Interviewer: The target is Ktr system potassium uptake protein A from Vibrio alginolyticus, specifically its RCK N-terminal domain: DKQFAVIGLGRFGLAVCKELQDSGSQVLAVDINEDRVKEAAGFVSQAIVANCTHEETVAELKLDDYDMVMIAIGADVNASILATLIAKEAGVKSVWVKANDRFQARVLQKIGADHII

The starting minibinder is: SKIQAAIKAGSAKLENYKGDEVDDELVDAVADLFSEHAEAQGVSEKELKAIVRLWAKGIVLAKKKMAPGSKIDQEVVNYLLNGFGEFMENIQN

This is the structural model for those sequences.
């Protein structure tokens, strides 16, 4: 019933994918790195290679149809910011973003992230 | 350099913008500063304007939500302006 997307498939993103899939949800896993996508494909509903800092690419994923989008891009702060802005512009109802520290959390809050972890 | 001058000018336009919402005039003015750089990197005018609009929306929203006199909220705006400059410098297809 619930559809979730996870963008960024490092350790945190993969753990979120596993937890959401185990709860019975439909999970889309997204990363620019093909090897990470292959790993996720073993246990999520769908895994794709995509760069979610490209607005046209995100539009093709129809993320506004998802109940929640988790942005778990750890190392590239500007990618995380831009992906957050794109998800909000696309009309995603609930944008969750992983923050590396309290200051980044305040940045993400100011630009419209709905939940910060 | 030309890109550093564009970053300085674009950041100033974003920082000084007083509107509550991003409009096409702001996006066009900022994007025009980067047209040559973006073209050299294979980035279309449509892509360039979309990127500028997104950064502008984030910066304007952060300015709008700034508590009066808050040094940390000013640091957030400064951080976003720096992120904009870094992203534009490294923009590529």
């Amino acid at each position: 019933d619930k559809q979730f997307a996870v963008i960024g498939l490092g350790r945190f993103g993969l753990a979120v994918c596993k937890e959401l899939q185990d709860s019975g949800s439909q999970v889309l896993a997204v990363d620019i790195n093909e090897d990470r996508v292959k790993e996720a494909a073993g246990f999520v509903s769908q895994a794709i290679v995509a760069n979610c800092t490209h607005e046209e690419t995100v539009a093709e994923l129809k993320l506004d149809d998802y109940d929640m989008v988790m942005i778990a891009i750890g190392a590239d702060v500007n990618a995380s910011i831009l992906a957050t802005l794109i998800a909000k512009e696309a009309g995603v109802k609930s944008v969750w973003v992983k923050a590396n520290d309290r200051f980044q959390a305040r940045v993400l809050q100011k630009i419209g992230a709905d939940h910060i972890i | 350099s030309k890109i550093q001058a564009a970053i300085k000018a674009g950041s100033a336009k974003l920082e000084n913008y007083k509107g509550d919402e991003v409009d096409d005039e702001l996006v066009d003015a900022v994007a025009d500063l980067f047209s040559e750089h973006a073209e050299a990197q294979g980035v279309s005018e449509k892509e360039l304007k979309a990127i500028v609009r997104l950064w502008a929306k984030g910066i304007v929203l952060a300015k709008k939500k700034m508590a009066p006199g808050s040094k940390i909220d000013q640091e957030v705006v400064n951080y976003l302006l720096n992120g904009f400059g870094e992203f534009m410098e490294n923009i590529q297809n």

Designer: All structures and outcomes here are model predictions, not experimental results.

Interviewer: Would S70->Y + D73->Y help or hurt the interaction with the target?

Designer: Hurt, and badly, by prediction. Binder D73 forms salt bridges with target R106 and K110, while loop residue S70 makes no lasting contact. The mutant cannot be placed reliably. Losing the negative charge is a plausible cause, though neither substitution is isolated.

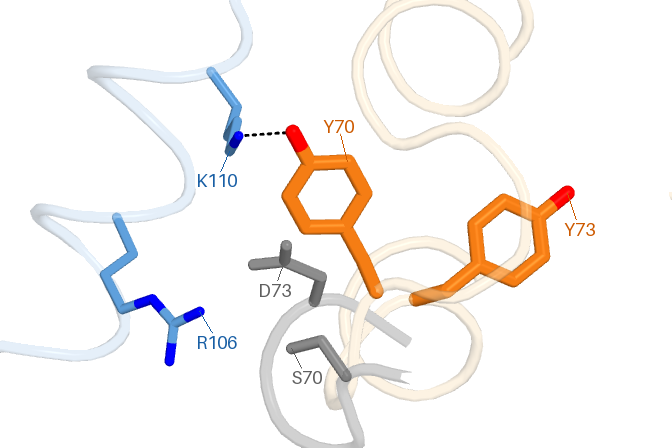
S70->Y + D73->Y near target R106 and K110, with old side chains gray, new ones orange and target residues blue. Only one of the repeated predictions is pictured each time, with dashes for its possible hydrogen bonds; the text follows the consensus of the predictions, so the two can differ.

Interviewer: Does K65->Q weaken binding?

Designer: No, it is predicted to strengthen it. In binder helix 3, K65 rests against target K110 and hydrogen-bonds to it through its own backbone. Glutamine keeps the packing and bonds to K110's backbone. Removing a positive charge beside another may help. This mutant becomes the template, the design that further substitutions build on.

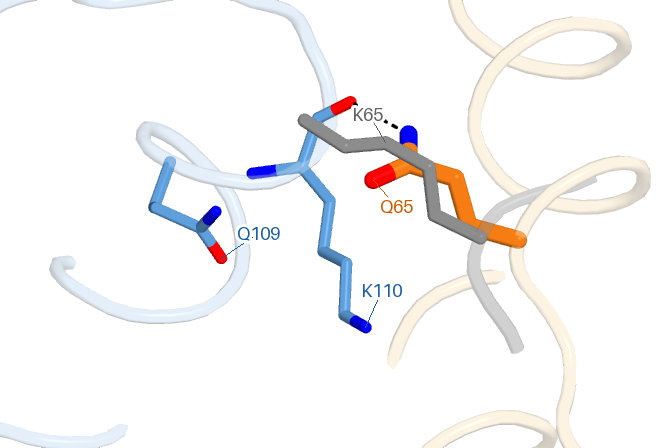
K65->Q beside target Q109 and K110.

Interviewer: Would ordering E75->S + L80->F give me a better binder than I have now?

Designer: No, a far worse one is predicted, with no dependable pose. In the template's helix 4, E75 lies against target F103, and L80 nestles among target I81, V107 and I111. Phenylalanine may crowd that hydrophobic patch, or serine may be too short to reach F103.

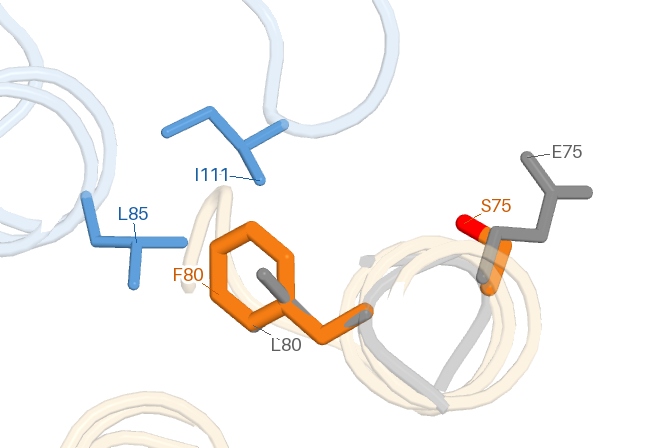
E75->S + L80->F with target L85 and I111, the template overlaid on the mutant's pose.

Interviewer: Would L61->K help or hurt?

Designer: Neither, really, in the model. Binder L61 in helix 3 touches target I111. Lysine retains that contact and adds target K110, so its long carbon stem probably stands in for leucine. The template keeps L61.

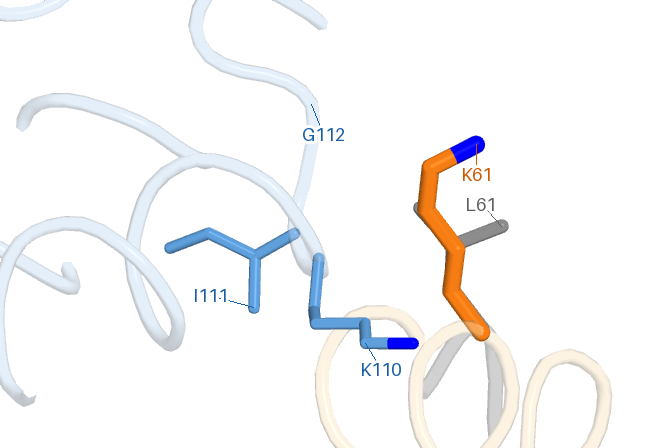
L61->K beside target K110, I111 and G112.

Interviewer: Does K57->Y + Y79->S weaken binding?

Designer: Yes, predicted binding falls sharply, and the pose becomes uncertain. Binder K57 in helix 3 forms a salt bridge with target E89, while Y79 in helix 4 covers target V77, I81, F103 and V107. The mutant gives up both a charge pair and a broad aromatic surface, and either could matter.

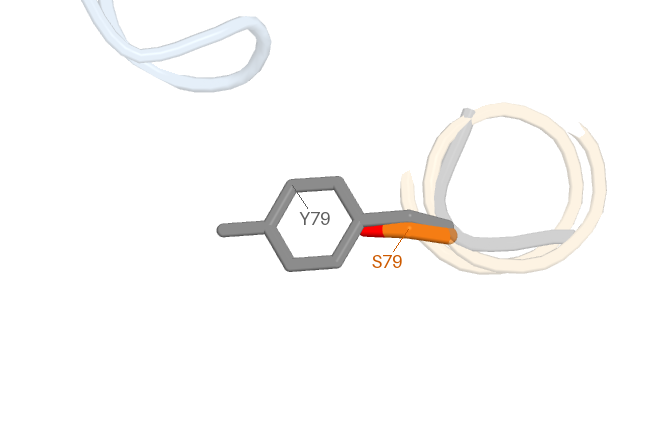
Y79->S, with the template overlaid on the mutant's pose.

Interviewer: Would ordering Q65->Y + N93->R give me a better binder?

Designer: No, expect a much worse one. Binder Q65 bonds to the backbone of target K110, and the terminal N93 only grazes target H54. Tyrosine may fit poorly at 65, but without a trustworthy pose there are no new contacts to explain the drop.

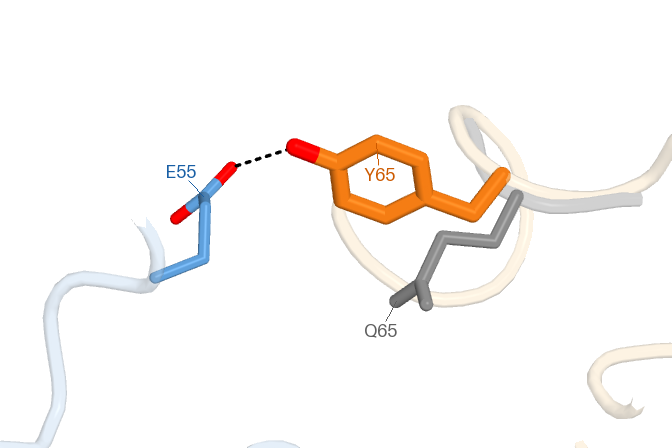
Q65->Y with target E55, the template overlaid on the mutant's pose.

Interviewer: Would E75->F help or hurt the interaction?

Designer: Hurt, by a large computed margin. Phenylalanine touches target F103 just as glutamate does, but binder K57, Q65 and V76 lose their packing against target E89, K110 and F103, respectively. Pairing aromatic rings sounds attractive, yet the bulk may shift how the binder sits.

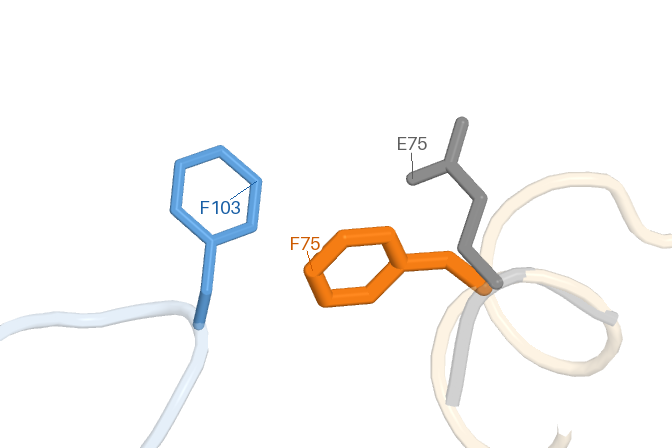
E75->F beside target F103.

Interviewer: Does A50->R + G58->V weaken binding?

Designer: No, it slightly strengthens predicted binding. Both original residues, in helix 3, scarcely reach the target. R50 hydrogen-bonds to target H54 and the T53 backbone, and forms a salt bridge with E55. V58 meets hydrophobic target I81, L85 and I111. Either could supply the gain, perhaps offset by losses such as the salt bridge from binder K46 to target E56. Both enter the template.

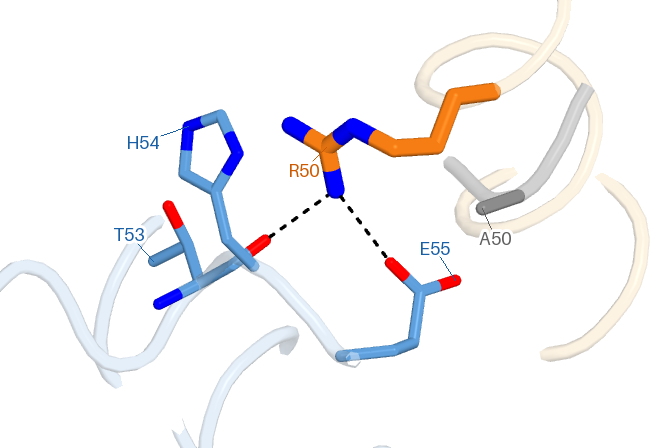
A50->R beside target T53, H54 and E55.

Interviewer: Would ordering R50->Y + G83->Y give me a better binder?

Designer: No, a far worse one, the model says. Y50 bonds to the backbones of target T53 and E55 but gives up arginine's salt bridge and H54 contacts. In binder helix 4, G83 makes a backbone hydrogen bond to target N78; Y83 instead presses against V77 and N78. Its ring may prevent a close approach, though this pair alone cannot assign blame.

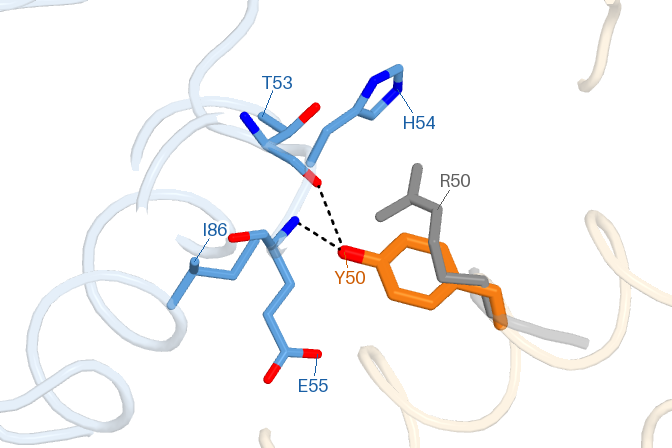
R50->Y among target T53, H54, E55 and I86.

Interviewer: Would Q65->N help or hurt?

Designer: Neither, really, as modelled. The shorter amide still bonds to target K110's backbone, and trades packing against that residue for a hydrogen bond from its own backbone. Elsewhere, binder E86 loses its bond to target N78. The changes seem to balance, and the template keeps Q65.

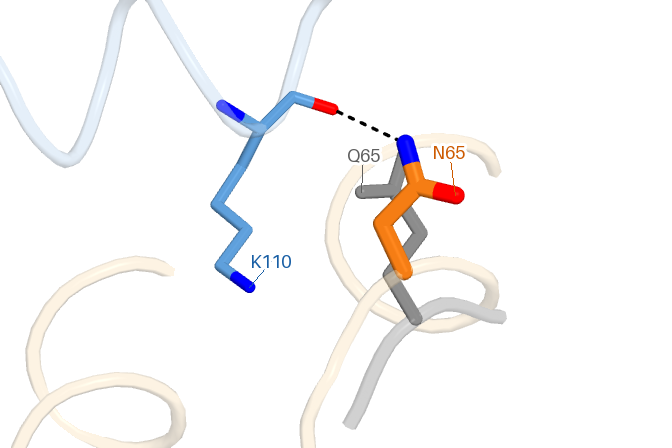
Q65->N beside target K110.

Interviewer: Does E47->A + I72->Y weaken binding?

Designer: Yes, slightly, in the prediction. Binder E47 in helix 3 brushes target H54, whereas alanine makes no stable contact. In helix 4, I72 leans on target R106, and tyrosine adds F103. However, binder R50 loses its salt bridge to target E55, which may outweigh the added packing.

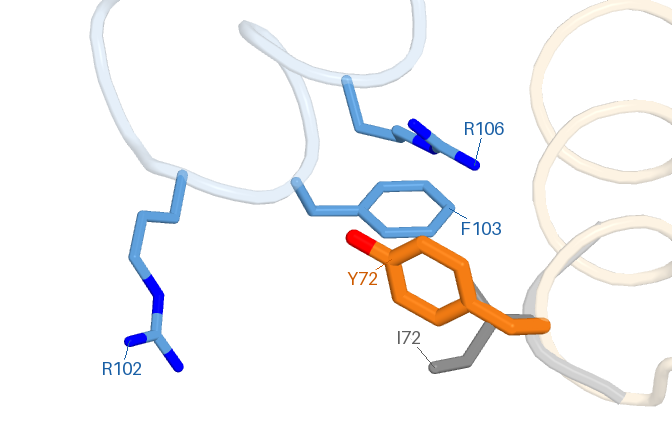
I72->Y near target R102, F103 and R106.

Interviewer: Would ordering Q65->N + F87->T give me a better binder?

Designer: Yes, a slightly better one is expected. N65 again exchanges packing for a second hydrogen bond with target K110. In helix 4, F87 lies against target L82, while threonine merely skims N78. Since Q65->N alone is neutral, F87->T probably supplies the gain, at least alongside N65, though the contacts do not show why. Both join the template.

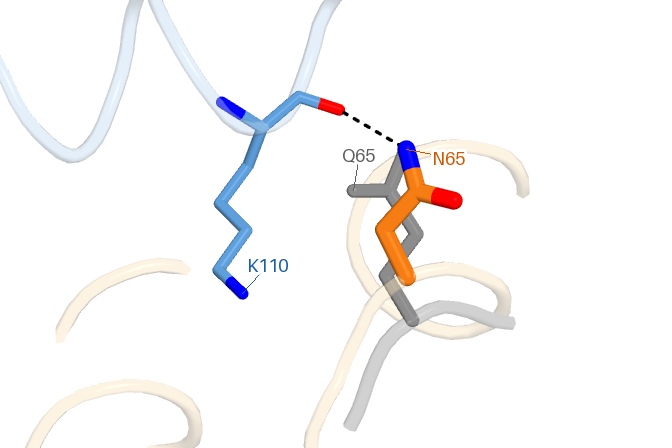
Q65->N next to target K110.

Interviewer: Would R50->Y + I72->Y help or hurt?

Designer: Neither, by prediction, so the template stands. Y72 touches target F103 and R106, as I72 does in this template. Y50 again swaps its salt bridge with target E55 for a bond to that residue's backbone, but binder K57 now pairs with E55, possibly compensating. This points to G83->Y as the likelier cause of the earlier drop, although the backgrounds differ.

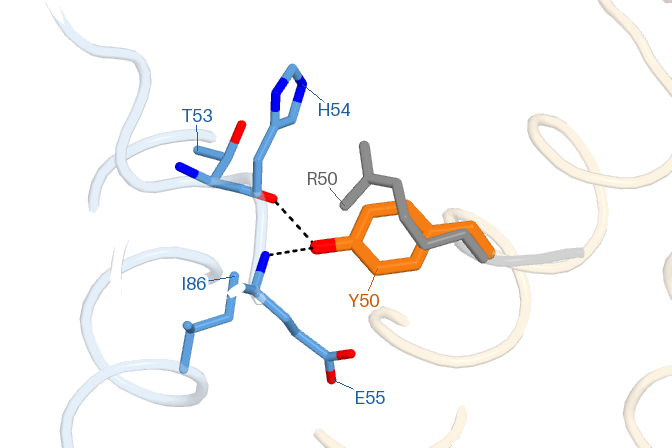
R50->Y near target T53, H54, E55 and I86.

Interviewer: Does Q92->S weaken binding?

Designer: No, predicted binding looks unaffected. Position 92 lies in the binder's tail, where neither residue keeps a contact with the target. The template retains Q92.

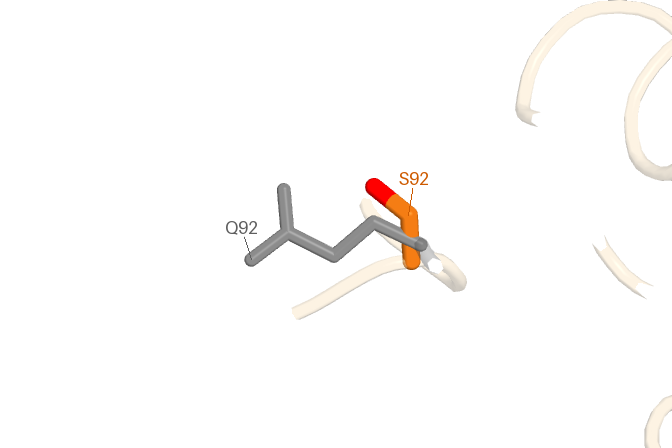
Q92->S, with no target residue near enough to draw.

Interviewer: Which design ranks highest overall?

Designer: The one carrying A50->R + G58->V + K65->N + F87->T. It is predicted to bind far better than the start, with a confidently modelled interface: SKIQAAIKAGSAKLENYKGDEVDDELVDAVADLFSEHAEAQGVSEKELKRIVRLWAKVIVLAKKNMAPGSKIDQEVVNYLLNGFGETMENIQN

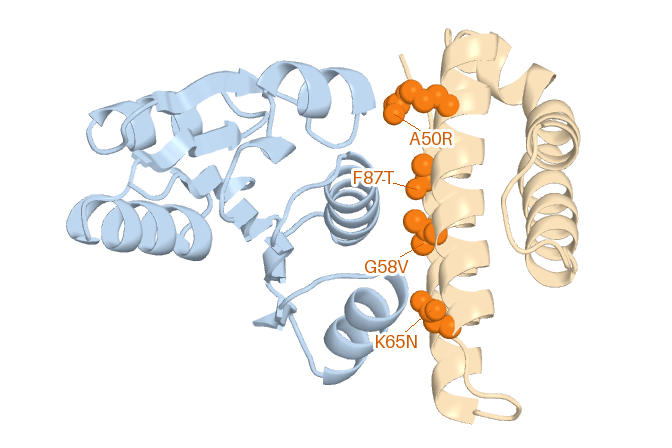
The whole complex, with the target pale blue, the binder pale orange and side chains that differ from the start as orange spheres.

Interviewer: What does this target want from a binder?

Designer: The predictions favor a hydrophobic centre on helices 3 and 4. Binder L54, W55 and V58 cover target I81, L82, L85 and I86, while I72, V76, Y79 and L80 together cover target V77, F103 and V107. Position 61 reaches target I111 with either leucine or lysine.

Around that centre, they favor complementary charges: binder R50 against target E55, K57 against E89, and D73 against R106 and K110. Tyrosine can serve at 50 in some settings. At binder position 65, a neutral amide that bonds to target K110's backbone is preferred over lysine, and a small threonine suffices at 87.

They argue against phenylalanine at binder position 75. With less certainty, because these substitutions come in pairs, they also discourage aromatic rings at 65, 73, 80 and 83, and giving up K57's charge or Y79's ring.